# Reshaping a nanobody against a Chlamydiota thioredoxin

The target was a thioredoxin from Chlamydiota, one of a family of small proteins that reduce disulfide bonds.

Target sequence: MSEFIKEILEDDFDKETRQGTMLIDFFADWCGPCRQLTPILEEVAKEVKEVNFIKINIDAAQTVAARLEITSIPTLVLLKDGKEVDRVVGLIEADDLKTFLAKA

Starting nanobody: QVQLQESGGGLVQPGGSLRLSCAASGSISNIEYMGWYRQAPGKQREPVAISSTDDPPYYAEPVKGRFTISRDNAQNKVYLQMNSLKPEDTAVYYCWLRLPGSIFGSWGQGTQVTVSS

Structure prediction before any mutation:
Amino acid sequence: MSEFIKEILEDDFDKETRQGTMLIDFFADWCGPCRQLTPILEEVAKEVKEVNFIKINIDAAQTVAARLEITSIPTLVLLKDGKEVDRVVGLIEADDLKTFLAKA
Amino acid sequence: QVQLQESGGGLVQPGGSLRLSCAASGSISNIEYMGWYRQAPGKQREPVAISSTDDPPYYAEPVKGRFTISRDNAQNKVYLQMNSLKPEDTAVYYCWLRLPGSIFGSWGQGTQVTVSS
């Protein structure tokens, strides 16, 4: 995938998301729209350096996906210091994503 | 309420072929994704081949060129043609489908595929 978006495993989720501002991309390999979202996330990640961009594959992280009540993909979850600020379901354009990230 | 019934598993020698079938019944409309996952002993269930309405079929890298998914939308059936089978294909194969608005979908009971000399 990308050097700008870190893929994490389920066992590392709580450790990786406990502090800071995190944008979490919940995806699956079979998800076409998830692949379309990746270049948009990469574009914004180059500009918005204060946000940590991470992704997690729901097929390998079913407990975390259930805990956060992820019901469709892609879903972007914005966390600040381990607390959810807001989320977006589906594709989002770069300008709207920057506006979304400013909520944290 | 959706029920999935798999068939076609069995024991086969390396290089052999099997065809898996799955029929979906119950409250079914607008199936978005339908396909196959597999689970080998001691491993997590993983996607193998998935048919979607809007995109070309997804195939996991280890099965590309060897497995072919096909779908009969009128009868809500999905098939997996498995050619050039290898011992690493040994697993329980699960039929799976997903309706809009549900990430986890519905699973069949599974059918065992064993590739062994």

Numbering runs sequentially along each chain, without an antibody scheme. The site comprised the target's loop residues D29 to C31, I58 to A60 and I70 to I73, with helical G32 and P33. All structures and binding outcomes here were computed, and none was measured.

Initially, the nanobody's Y33, P47, I50, Y58 and W96 surrounded target W30, while its Y37 hydrogen-bonded to W30 and D59. In CDR3, I103 lay against target I58, I70 and T71, and F104 against Q62, A65 and A66. Every swap was in the nanobody, and each mutant was compared with the reference, the best design up to then.

## Around target W30

The first mutant carried N30->G and D55->E, and the predicted effect was neutral. Binder position 30 had no stable contact either way. D55 had grazed target G32 and P33, and the longer glutamate hydrogen-bonded to the G32 backbone, without net benefit. The starting design remained the reference.

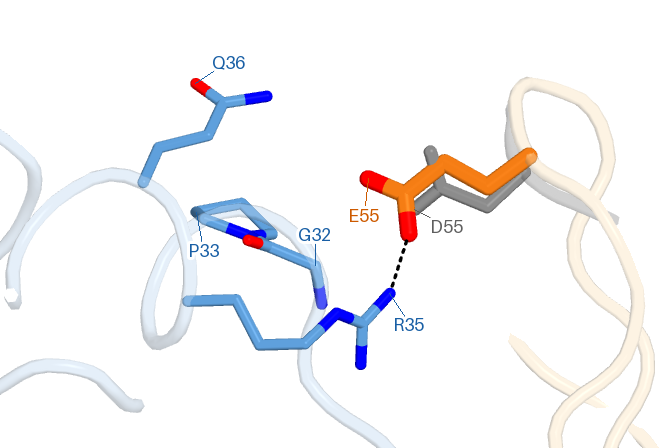
D55->E near target G32, P33, R35 and Q36, with the old side chain gray, the new one orange and target residues blue. These views use one predicted model apiece and draw its polar contacts as dashes; the description keeps to bonds found in a majority of the models.

Y33->I with Y58->F had a strongly negative predicted effect. Both tyrosines had touched target W30, and Y58 also met D29. The mutant could not be placed reliably, so the cost of losing one ring could not be separated from that of losing the other's hydroxyl.

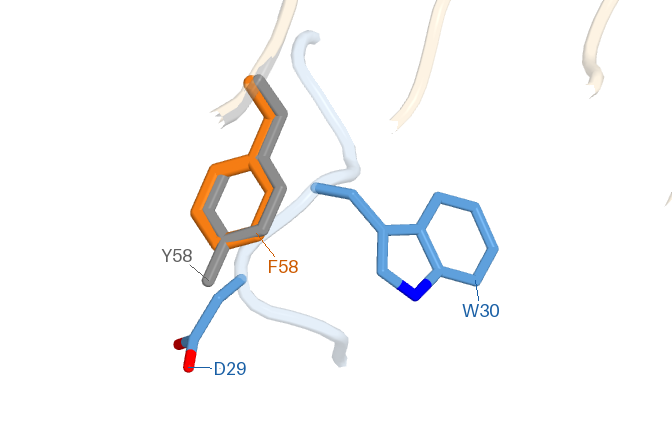
Y58->F beside target D29 and W30, with the mutant overlaid on the reference pose.

For Y33->K and F104->E, the predicted effect was sharply negative, again without a trustworthy pose. Charges replaced rings that had covered target W30 and the Q62, A65 and A66 patch, and burying either charge could have been costly.

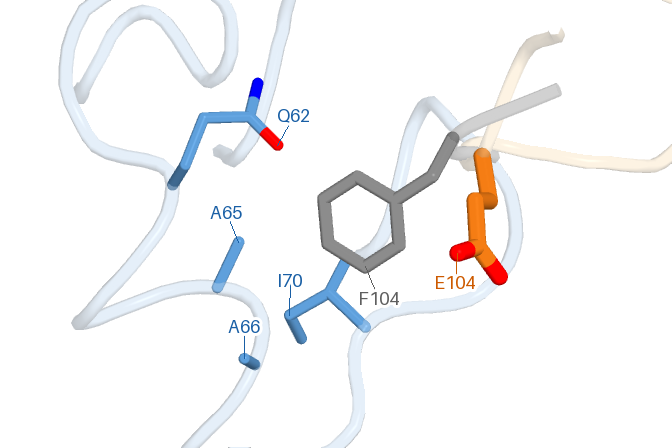
F104->E near target Q62, A65, A66 and I70.

Y58->D with S102->A was also strongly negative in prediction, leaving the binding position uncertain. S102 had only brushed target T71, whereas Y58 had rested on D29 and W30. Replacing that ring with an acid near another acid was a plausible, unproven cause.

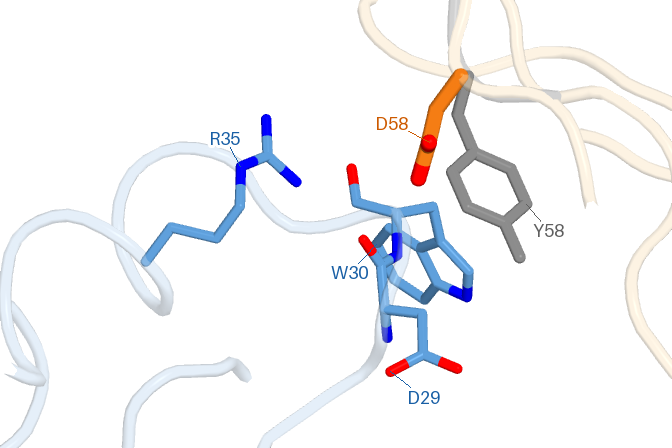
Y58->D near target D29, W30 and R35, superimposed on the reference pose.

## CDR3 and the target's I70 to I73 loop

Next came R98->E and F104->L, with a positive predicted effect. R98 had skimmed target W30 and T71 to I73, while the glutamate made no lasting contact. The leucine gave up the phenylalanine's patch and only grazed I70. These losses did not explain the gain, although binder I103 now reached S72 and I73 and shared a backbone hydrogen bond with T71. This mutant became the reference.

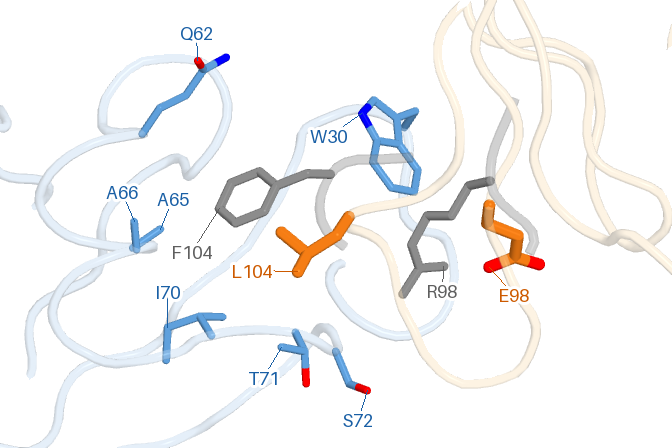
R98->E and F104->L with target W30, Q62, A65, A66 and I70 to S72.

The predicted effect of I103->L with L104->P was positive, and both swaps were carried forward. L103 kept the isoleucine's contacts with target I58 and T71 to I73, including the backbone bond. P104 had no stable contact, but binder S102 gained its own backbone bond to T71. Proline restricts the chain and leucine branches farther from it than isoleucine does, so either might have helped the loops align.

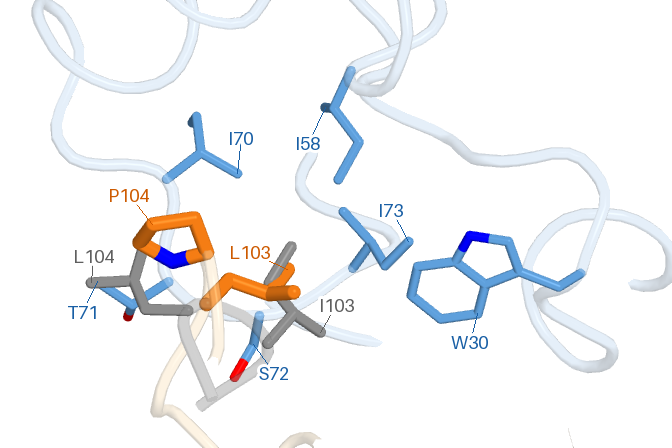
I103->L and L104->P near target W30, I58 and I70 to I73.

D54->G and E98->L together gave a positive predicted effect and became part of the reference. Binder position 54 made no steady contact before or after. E98 had just reached target T71, whereas leucine settled against W30, and binder L103 added I70 to its contacts. Nonpolar cover for the tryptophan was a reasonable explanation, though the glycine may have contributed.

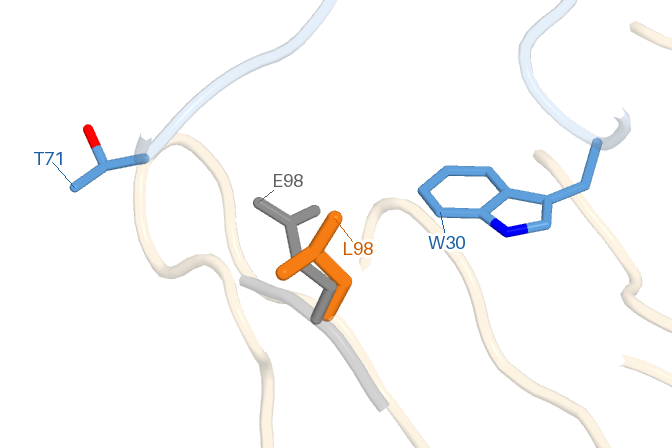
E98->L beside target W30 and T71.

With G101->H and L103->T, the predicted effect was heavily negative. The histidine hydrogen-bonded to target S72, which glycine had hardly touched. Threonine kept the backbone bond to T71 and added another hydrogen bond there, but lost I58, I70, S72 and I73. The new polar bonds apparently could not replace that largely hydrophobic packing.

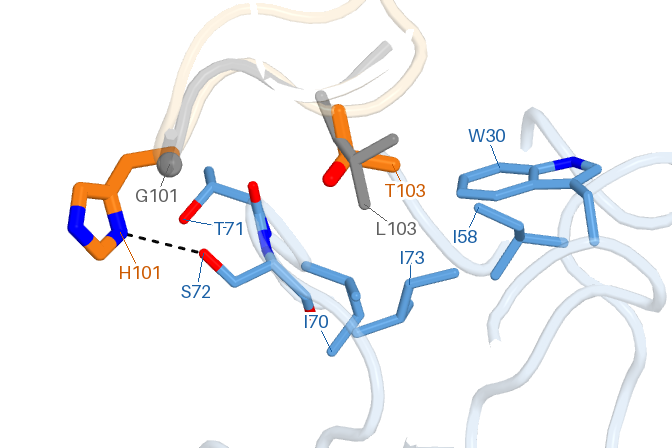
G101->H and L103->T near target W30, I58 and I70 to I73.

## Where the W30 surface meets the loop

Y33->P with G101->F had a negative predicted effect. The proline still touched target W30, and phenylalanine leaned on S72, where glycine had made only faint contact. The mutant may have missed the tyrosine's broad face or the glycine's flexibility.

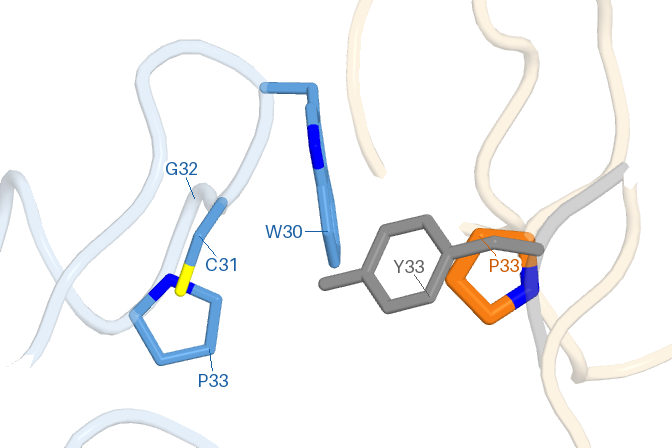
Binder Y33->P beside target W30, C31, G32 and P33.

Combining Y33->F and L103->D produced a strongly negative predicted effect and no dependable pose. Phenylalanine retained the ring that had faced target W30. Aspartate put a charge where leucine had nestled among target I58, I70 and I73, making it the likelier cause.

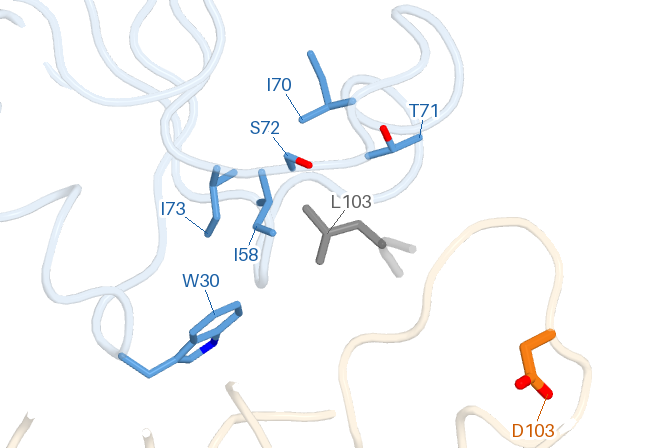
L103->D near target W30, I58 and I70 to I73, overlaid on the reference pose.

For L98->Y with L103->I, the predicted effect was negative by a wide margin. Isoleucine preserved the leucine's contacts at binder position 103. The tyrosine left target W30 and hydrogen-bonded to S72 and the T71 backbone, which suggested that polar bonds were a poor trade for covering the tryptophan.

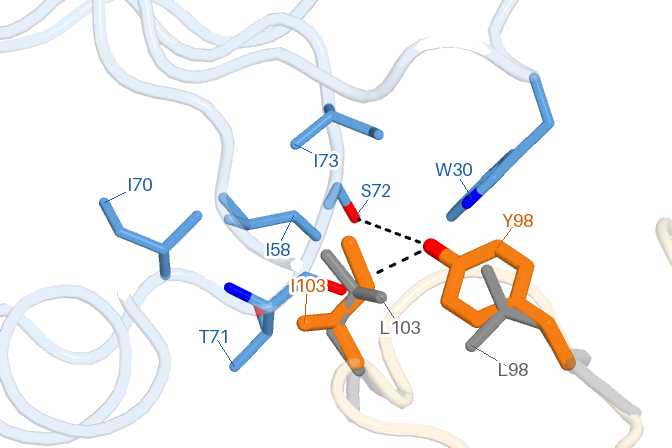
L98->Y and L103->I with target W30, I58 and I70 to I73.

The Y33->M and G101->T mutant showed a negative predicted effect. Methionine stayed against target W30, threonine grazed T71 and S72 as glycine had, and binder L103 now touched W30 too. The contacts offered no clear reason for the decline.

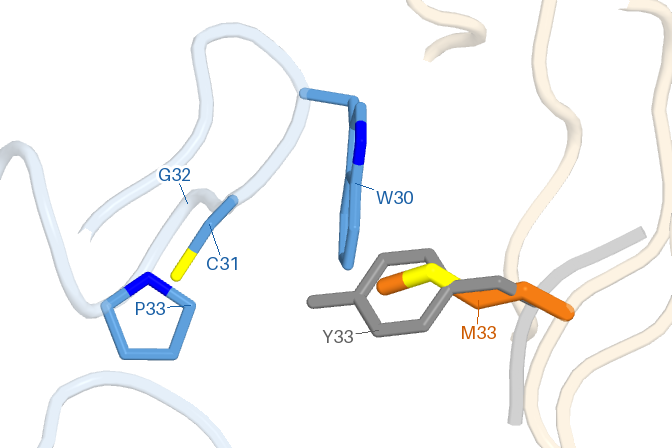
Binder Y33->M alongside target W30 to P33.

Pairing Y33->F with D55->Y was negative in prediction. Phenylalanine maintained the contact with target W30. Y55 lay against target G32, P33 and Q36 and hydrogen-bonded to Q36, far more than the aspartate had done. Either that added bulk or the missing Y33 hydroxyl could have been responsible.

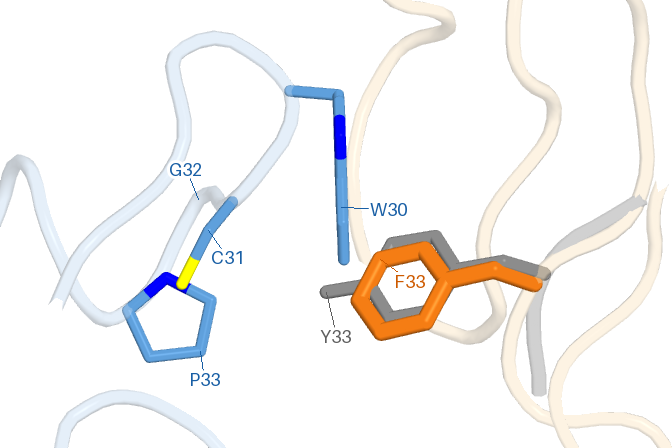
Binder Y33->F next to target W30 to P33.

Y33->I and W96->M brought a large negative predicted effect. Isoleucine still met target W30, but methionine lost the contact that binder W96 had made with it. Removing both rings probably left the target's tryptophan less well enclosed.

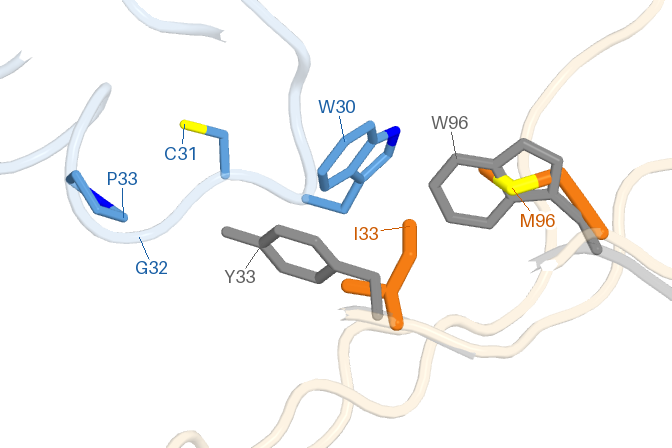
Y33->I and W96->M around target W30 to P33.

The predicted effect of Y33->N with L98->Y was negative. Asparagine remained against target W30, while Y98 again abandoned it and bonded to the T71 backbone. Binder L103 gained W30 but lost I70. This fitted a preference for leucine at 98, without isolating it.

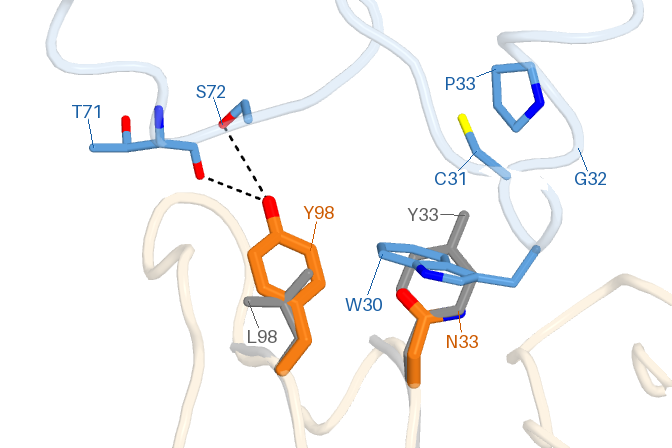
Y33->N and L98->Y with target W30 to P33, T71 and S72.

For Y33->H with G101->D, the predicted effect was essentially neutral, and the reference stood. Histidine kept a ring against target W30, aspartate turned glycine's faint contact with T71 into a hydrogen bond, and binder L103 reached W30. Both swaps may have been tolerated, or one may have offset the other.

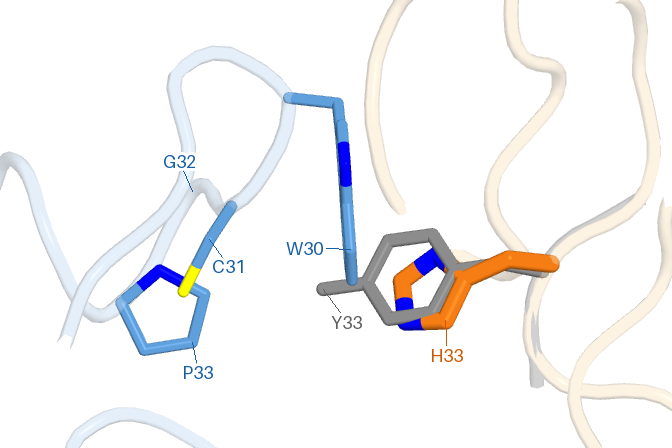
Binder Y33->H beside target W30 to P33.

L98->F with S102->Y had a strongly negative predicted effect. Y102 kept the serine's backbone bond to target T71, and binder G101 gained a backbone bond to S72. Phenylalanine, however, lost W30 and only brushed T71 and S72. Like tyrosine, it seemed ill suited to the leucine's space, although the bulk at 102 could also have mattered.

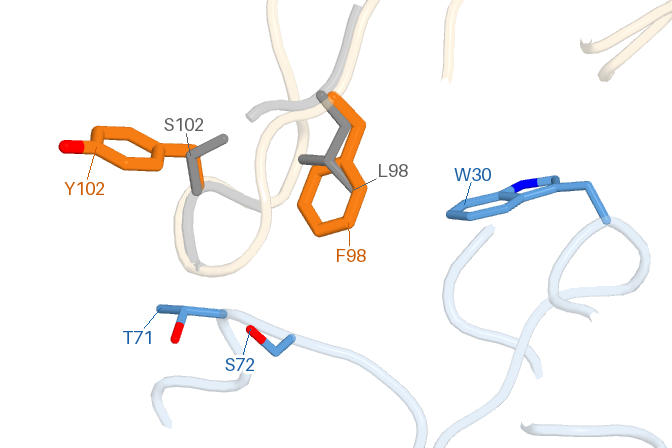
L98->F and S102->Y near target W30, T71 and S72.

## The whole interface

The best design carried D54->G, R98->L, I103->L and F104->P. Its interface was confidently modelled, and its predicted binding was far better than the starting nanobody's.

Final sequence: QVQLQESGGGLVQPGGSLRLSCAASGSISNIEYMGWYRQAPGKQREPVAISSTGDPPYYAEPVKGRFTISRDNAQNKVYLQMNSLKPEDTAVYYCWLLLPGSLPGSWGQGTQVTVSS

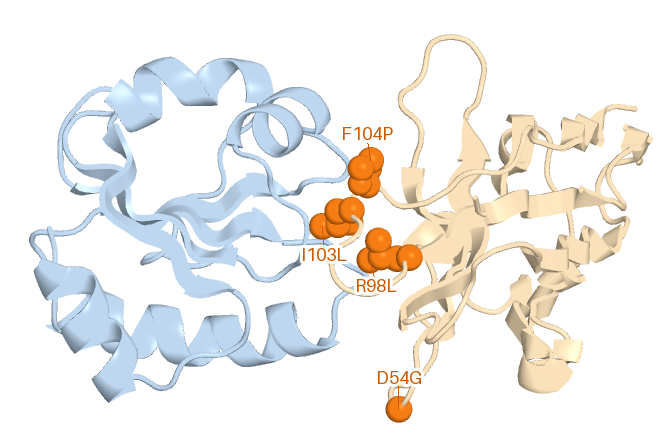
The final complex, with the target pale blue, the binder pale orange and side chains that differ from the start as orange spheres.

The predictions favored enclosing target W30 with aromatic and nonpolar side chains: the binder's Y33, P47, I50, Y58, W96 and L98, with Y37 hydrogen-bonding to W30 and D59. At binder position 33, tyrosine was the safest choice, and histidine was tolerated alongside D101. At 98, leucine reached the tryptophan where larger rings did not.

Along the target's loop, the models favored leucine at binder position 103 against I58, I70 and I73, with the backbones of 102 and 103 bonded to T71. Position 104 needed no target contact. Since all swaps came in pairs, these preferences remained inferences. They argued against polar or charged residues at 103, against stripping rings from around W30, and against trading hydrophobic packing for extra hydrogen bonds.